# A nanobody interface with an Oceanospirillales response regulator

## The starting complex

The starting design is a nanobody (VHH) modelled against a response regulator from Oceanospirillales, where it lies across a surface of helices and neighbouring loops. All structures and binding effects described here are predicted by computation, and none has been measured.

Target sequence: MSTKAESCVFLLENDKDIMDSVNQLCEEQGEVDLHCFSSWEELQTSLTNRSPRCLILSQENSSQSMVKRITDITRTYATIPVIVLGLQQDLMGAVASIQAGAIDYIEKPSFAGRLAQHIAALAS

Starting nanobody sequence: QVQLQESGGGLVQPGGSLRLSCAASGSTSSILLVGWYRQPPGKQREWVATIYKSGRLYYADSVKGRFAISRDNAKNTVYLQMNDLKPEDTAVYYCNALSRGGLSWGQGTQVTVSS

Predicted structure:
Amino acid sequence: MSTKAESCVFLLENDKDIMDSVNQLCEEQGEVDLHCFSSWEELQTSLTNRSPRCLILSQENSSQSMVKRITDITRTYATIPVIVLGLQQDLMGAVASIQAGAIDYIEKPSFAGRLAQHIAALAS
Amino acid sequence: QVQLQESGGGLVQPGGSLRLSCAASGSTSSILLVGWYRQPPGKQREWVATIYKSGRLYYADSVKGRFAISRDNAKNTVYLQMNDLKPEDTAVYYCNALSRGGLSWGQGTQVTVSS
């Protein structure tokens, strides 16, 4: 268990199929530990104790709550890159997420290829 | 590792149907999901449908109600039933799978919808 900003990734998601898929991508890199959170509050609490290499936020319903979450993270933890796993065909939500500071917006459920590239870059 | 081979493409008239197959070989017990994608002429590859190991199904809005993804675990094959085909469905169709060892892609199969 690392106590520093080292080889861990935080995922906000409660869908087991998606969590398993992201975990498989992290395991392919060997040095990347995935920490899954089903609630925003639990994730925020963990950020006070740990600095992940990357934060993956899965969009559930409205893009407005996602933009607020991205904004809060980028203001408080400016060095943590944020990736959104977003809704299909939500162009306005995708643009808004990038404008709020996310480094990428990747549509679910087709995210595996592009997310793998980001995770591989973390393990370098 | 998992190897994938698509089949079932061809030329069909508007309103017609085709069934594509994605046959998997290798370490198939570790497959977590299979997805179908298509690349229309001159455009980027776009997602069509996904089936998870759990059996849950997802479709792009442009194909909902016309396409159906299904799976035969005994044959390690995933199907894409395409009904009410339209000229805009013309594309090379690819399948992929996420498994222990990463993401694998098939070679693609051409679907042409034309009068």

Residues are numbered sequentially along each chain, without an antibody numbering scheme. The binder's CDR3 loop follows a helical stretch of the target, with L98 resting against target S21, Q24 and L25, and G101 and G102 making backbone hydrogen bonds to target E28. Binder L103 meets target A112, while L32 in CDR1 lies against target Q24.

CDR2 faces an acidic patch, where binder R56 forms salt bridges with target D15 and D17, and binder S54 hydrogen-bonds to D17. Binder Y52 spans target D17 and P109, a loop proline also contacted by binder T50 and Y58. From the framework, W47 covers target Q88, P109 and S110, Y37 touches S110, and D61 touches Q89.

Each variant is compared with the parent sequence, meaning the best design at that point.

## CDR3 along the target helix

When L98F is introduced into CDR3 of the starting design, predicted binding declines sharply. The leucine fits against target S21, Q24 and L25, whereas the phenylalanine variant cannot be placed reliably on the target. A larger, rigid ring may not suit this stretch of helix, and leucine is retained.

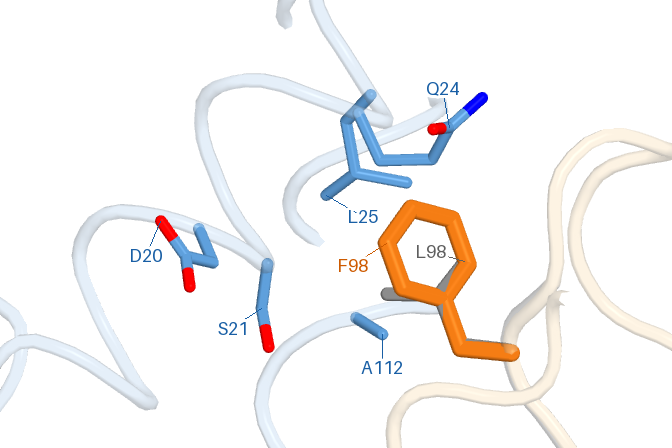
Binder L98F, overlaid on the earlier design's pose, is shown by target S21, Q24 and L25, with the old side chain gray, the new one orange and target residues blue. Here and below, any dashes link polar atoms that lie close in one sampled model; some don't hold up in repeat predictions, and the text doesn't count them.

The adjacent mutation S99N seems, in the model, to be strongly unfavorable to binding. The serine only grazes target Q24 and E28, yet with asparagine no dependable arrangement of the complex emerges. Such light contacts do not explain the size of the loss, which may reflect a change in loop shape.

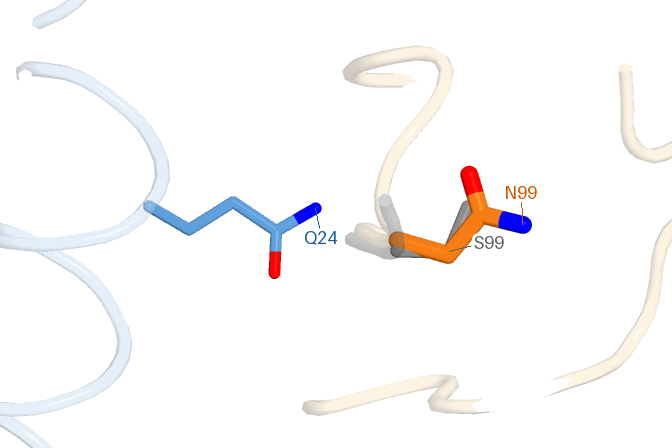
Binder S99N is shown near target Q24.

## CDR2 at the proline and the acidic patch

Our calculations indicate that Y58F in CDR2 favors complex formation with the target. Both rings lie against target P109, and the mutation removes only the hydroxyl. A less polar ring could suit the proline, but the contacts give no clear reason for the gain, particularly as binder G102 loses its backbone hydrogen bond to target E28. Y58F is carried forward.

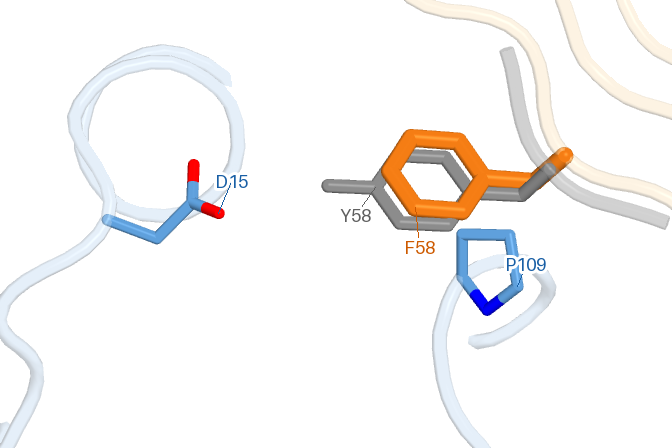
Binder Y58F is shown with target D15 and P109.

The predicted interaction with the target benefits from R56K, also in CDR2. Lysine preserves the salt bridges that arginine makes with target D15 and D17 and adds close contact with D17. Elsewhere, the backbone bond from binder G102 to target E28 returns. The smaller charged group plausibly fits more closely beside the aspartates, and R56K joins Y58F in the parent sequence.

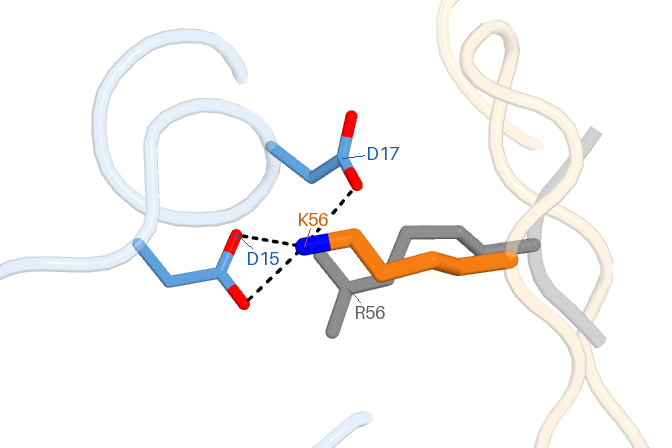
Binder R56K is shown with target D15 and D17.

## CDR3 beside A112 and E28

When L103I is introduced into the parent sequence, computed binding declines. Isoleucine keeps the leucine's contact with target A112, and binder D61 gains a contact with target Q89, so no lost interaction accounts for the result. Branching closer to the backbone may be less comfortable in this part of CDR3, and L103 stays.

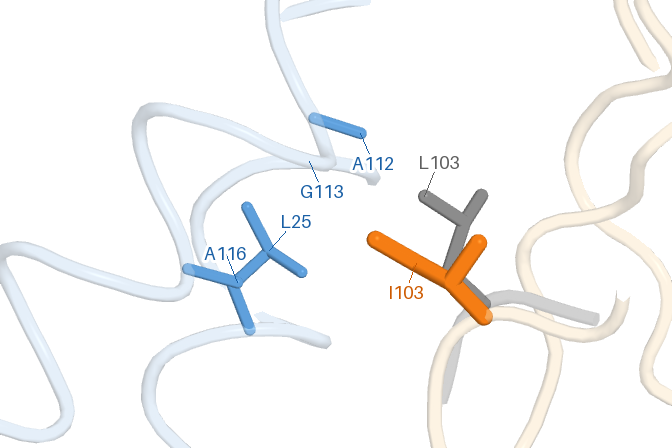
Binder L103I is shown among target L25, A112, G113 and A116.

G102S, placed in the parent sequence, appears highly unfavorable to predicted binding. The glycine makes a backbone hydrogen bond to target E28, while the serine variant has no trustworthy modelled position on the target. Glycine allows backbone angles that are costly for other residues, and the loop may need that freedom here.

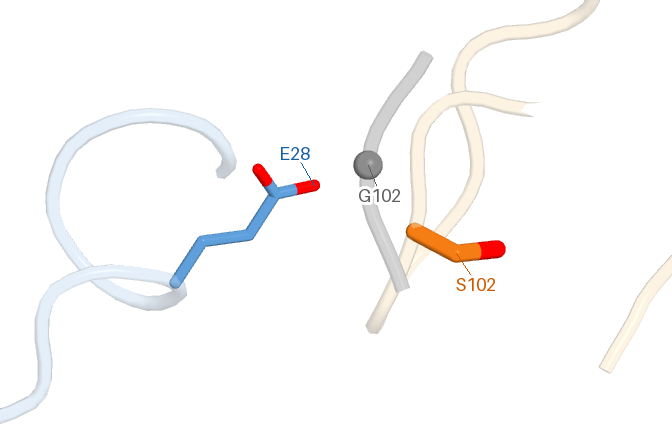
Binder G102S is shown beside target E28.

## CDR2 between the helix and the proline

Our calculations indicate that Y52F favors formation of the complex. Phenylalanine keeps the tyrosine's contacts with target D17 and P109 and also reaches target I18. Removing the hydroxyl probably lets the ring settle against this nonpolar side chain without burying a polar group. The parent sequence now carries Y52F, R56K and Y58F.

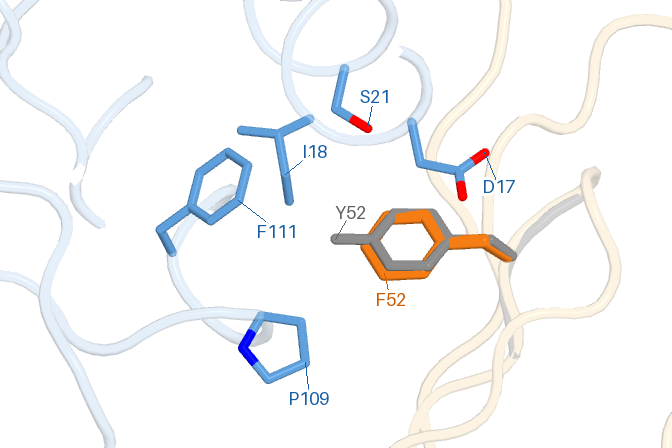
Binder Y52F is shown with target D17, I18, S21, P109 and F111.

## CDR3 and CDR1 on the helical face

The modelled interaction between the target and the G102H variant suffers greatly. Histidine lies against target E28 and hydrogen-bonds to it, replacing the glycine's backbone bond. Binder R100 and G101 gain backbone bonds to target Q24, but binder L98 trades target Q24 and L25 for A112, and binder F52 loses target I18. The new polar contacts appear to come at the expense of better packing, and glycine is kept.

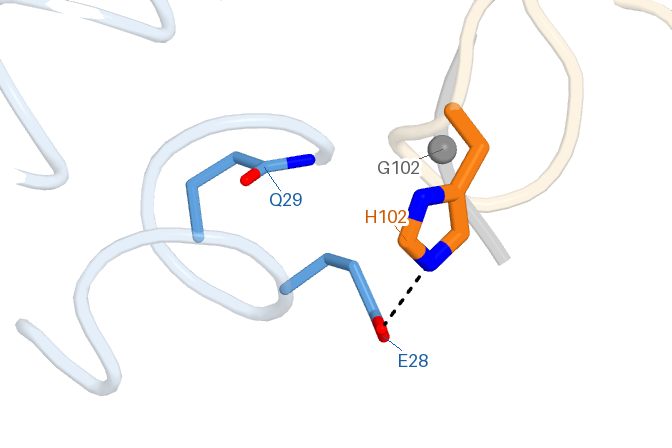
Binder G102H is shown with target E28 and Q29.

When L33G is introduced into CDR1, predicted binding falls steeply. The leucine makes only marginal contact with target S21, but the glycine variant yields no reliable complex. L33 may support the neighbouring binder loops, a role that a flexible residue without a side chain would fill poorly.

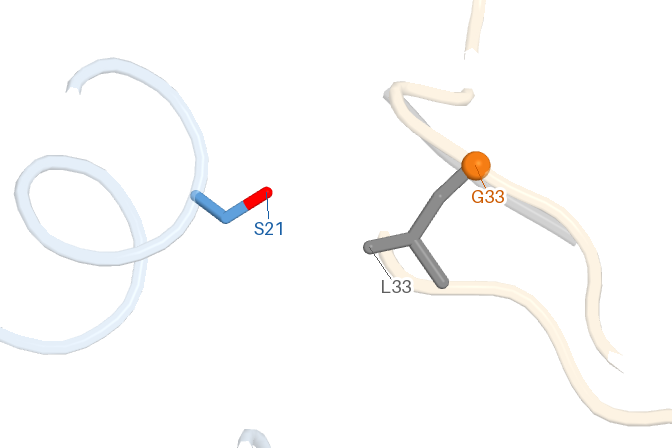
Binder L33G is shown near target S21.

In the calculations, the CDR3 mutation L103K seems very unfavorable to binding. Where leucine sits against target A112, lysine only brushes target E28, A112 and G113 and forms no salt bridge. Binder Y59 and S99 gain backbone hydrogen bonds to target Q88 and Q24, respectively, while binder Y37 loses target S110 and G101 loses its bond to E28. Together with L103I, this suggests that both the shape and the nonpolar character of leucine matter.

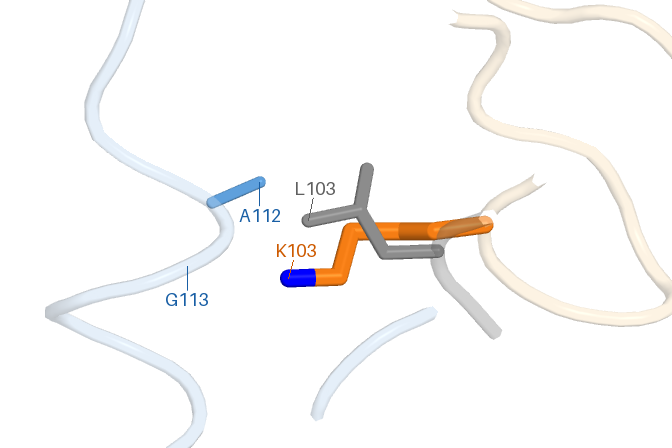
Binder L103K is shown with target A112 and G113.

Our calculations indicate that S99H disfavors complex formation. In place of the serine's glancing contacts, histidine makes a backbone hydrogen bond to target Q24, as does binder R100. However, binder G101 loses its bond to target E28, and binder L32 loses contact with target D20. The loop seems to shift toward Q24 at a net cost, and serine remains.

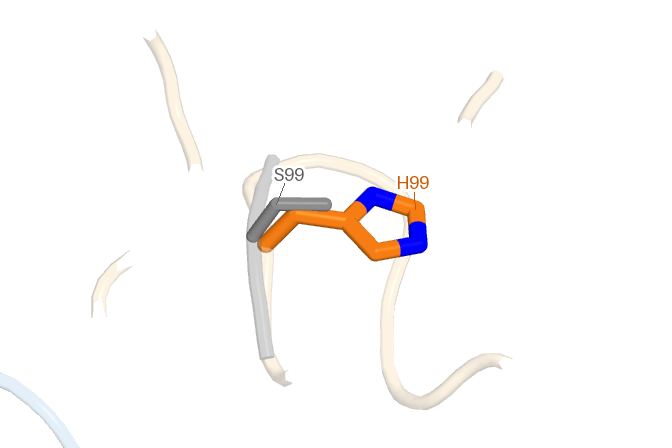
Binder S99H is shown with no target residue close enough to be drawn.

The predicted interaction suffers in the CDR1 variant L32Q. Leucine lies against target D20 and Q24 in the parent sequence, whereas glutamine contacts D20 and S21. Binder F52 also loses target I18, and binder G102 loses its backbone bond to target E28. The amide gains no hydrogen bond in return, which suggests that a nonpolar side chain serves this position better.

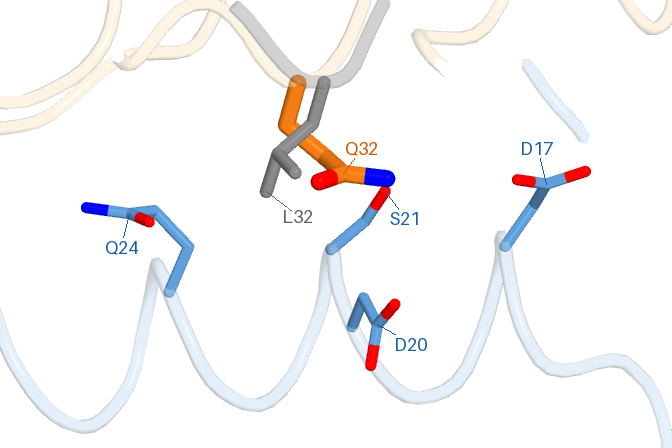
Binder L32Q is shown with target D17, D20, S21 and Q24.

## CDR2 around D17 and P109

When S54L is introduced into the parent sequence, binding is predicted to decline. The serine's hydrogen bond to target D17 gives way to a backbone bond, and leucine leans against target K16 and D17. Binder K56 gains contact with target D15 and a backbone bond to D17, but loses its salt bridge with D17. The bulkier, nonpolar residue probably disturbs charge pairing at the acidic patch, and S54 is retained.

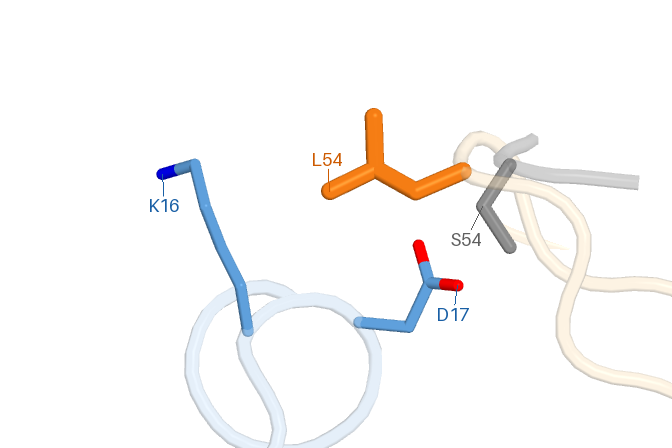
Binder S54L is shown with target K16 and D17.

The reversion F58Y seems inconsequential for computed binding. Either ring rests on target P109, and no other contact changes. The earlier advantage of phenylalanine does not reappear with K56 and F52 present, so it may depend on the surrounding sequence. The parent sequence keeps F58.

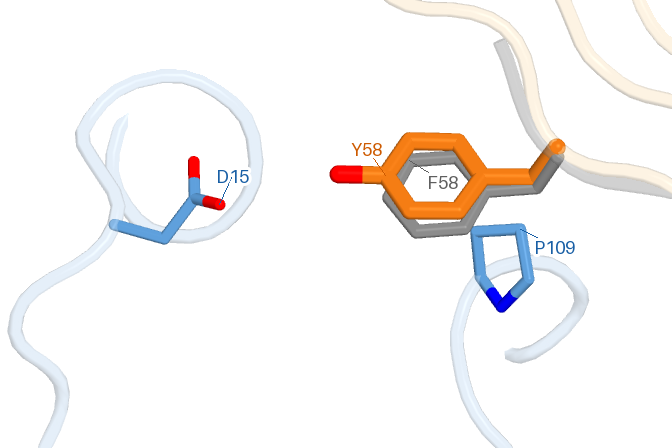
Binder F58Y is shown with target D15 and P109.

## CDR3 between Q24 and E28

Our calculations indicate that S99E strongly disfavors complex formation. Like serine, glutamate scarcely reaches target Q24 and E28. Binder R100 gains a backbone bond to Q24, while binder G101 loses its bond to E28 and binder F52 loses target I18. Repulsion from E28 could contribute, although charge cannot explain the losses with asparagine and histidine.

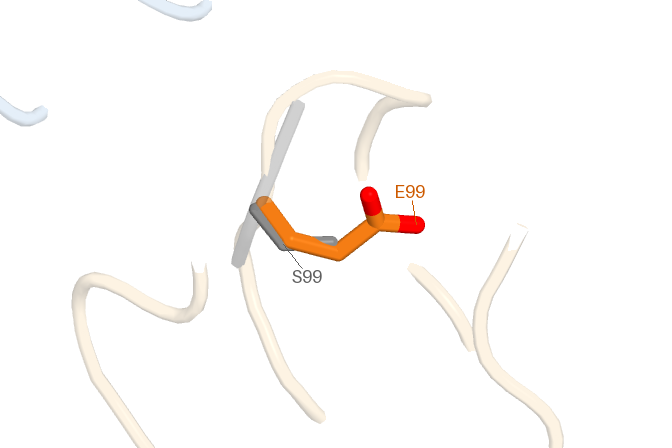
Binder S99E is shown without target residues, as none lies near enough to draw.

The computed interaction between the target and the S99Y variant suffers severely. The ring adds nothing to the serine's faint contact with target Q24 and E28. Binder R100 gains contact with Q24 and a salt bridge to target E27, but binder L32 and L98 lose target D20 and Q24, respectively. Every replacement tried at position 99 is larger than serine and fares worse, which points to a need for a small residue.

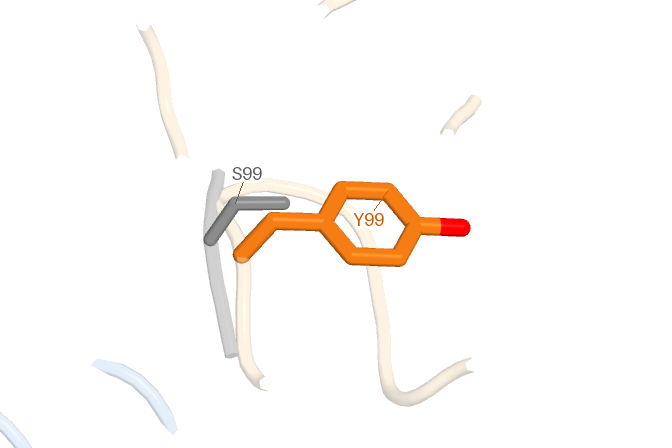
Binder S99Y is shown with no target residue within drawing range.

When G101L is introduced into the parent sequence, predicted binding drops sharply. The glycine's backbone hydrogen bond to target E28 disappears, and leucine only skims target Q24 and E28. Binder S99 and R100 gain backbone bonds to Q24, and R100 also settles against it. As in other CDR3 variants, added bonds to Q24 do not appear to compensate for a disturbed contact at E28.

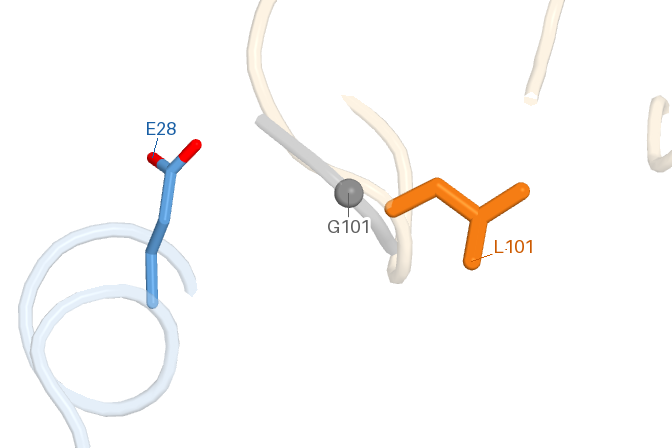
Binder G101L is shown beside target E28.

## The edge of CDR1 and the middle of the helix

S30G in CDR1 seems to make little difference to modelled binding. Neither serine nor glycine keeps a steady contact with the target, consistent with a position outside the interface. The mutation is not carried forward.

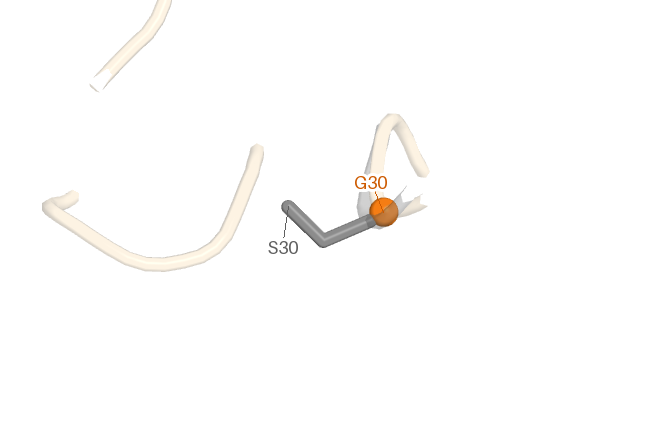
Binder S30G is shown with no target residue near enough to appear.

Our calculations indicate that L98T in CDR3 heavily disfavors complex formation. Leucine spans target S21, Q24 and L25, whereas no reliable placement is found for the variant with the shorter, more polar threonine. Since phenylalanine also fares badly in the starting design, this site appears to prefer the size and shape of leucine.

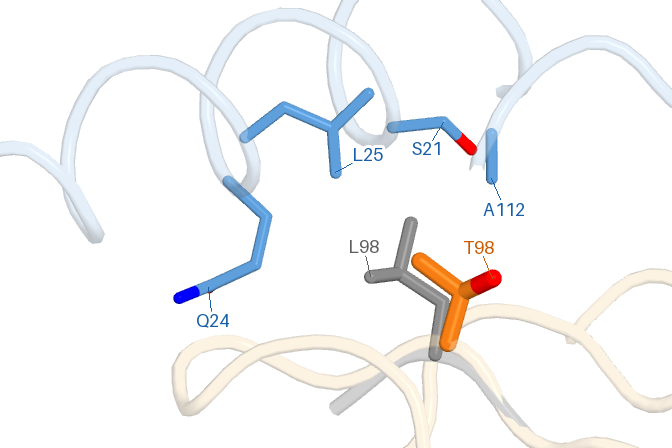
Binder L98T, overlaid on the earlier design's pose, is shown with target S21, Q24, L25 and A112.

## The complete interface

The best design combines Y52F, R56K and Y58F, all in CDR2. It is predicted to bind far better than the starting design, and its interface is modelled with confidence.

Final nanobody sequence: QVQLQESGGGLVQPGGSLRLSCAASGSTSSILLVGWYRQPPGKQREWVATIFKSGKLFYADSVKGRFAISRDNAKNTVYLQMNDLKPEDTAVYYCNALSRGGLSWGQGTQVTVSS

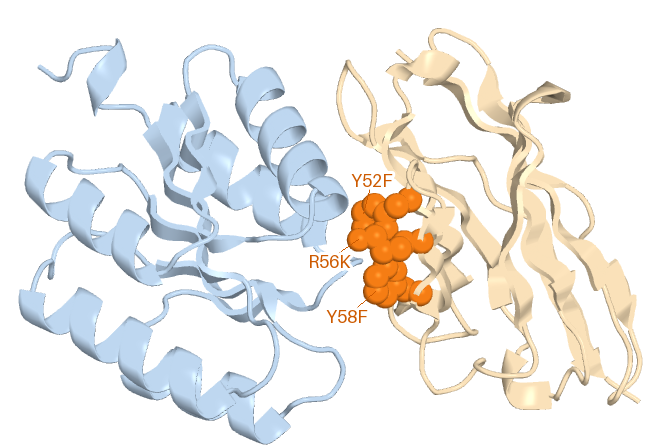
The final complex is shown with the target pale blue, the binder pale orange and the side chains changed by Y52F, R56K and Y58F as orange spheres.

The predictions favor a binder that surrounds target P109 with aromatic side chains and offers a positive charge to target D15 and D17. Phenylalanine is preferred at binder position 52, where it also reaches target I18, while position 58 accepts phenylalanine or tyrosine in the final background. At the acidic patch, lysine is favored over arginine at binder position 56, with a small hydrogen-bonding serine at 54. Binder Y37, W47 and T50 complete the contact around target P109 and S110, although no variant tests them.

Along the helical face, the predictions favor leucine at binder positions 32, 98 and 103, and glycine at 101 and 102 for backbone hydrogen bonds to target E28. Binder L33 and S99 are also best kept, despite their slight contact with the target. The changes to avoid are larger residues at 99, side chains at 101 or 102, a bulky nonpolar residue at 54, and polar or differently shaped replacements for the leucines. New hydrogen bonds or salt bridges from CDR3 bring no predicted benefit in these variants, where they come with the loss of existing packing or of backbone bonds to E28.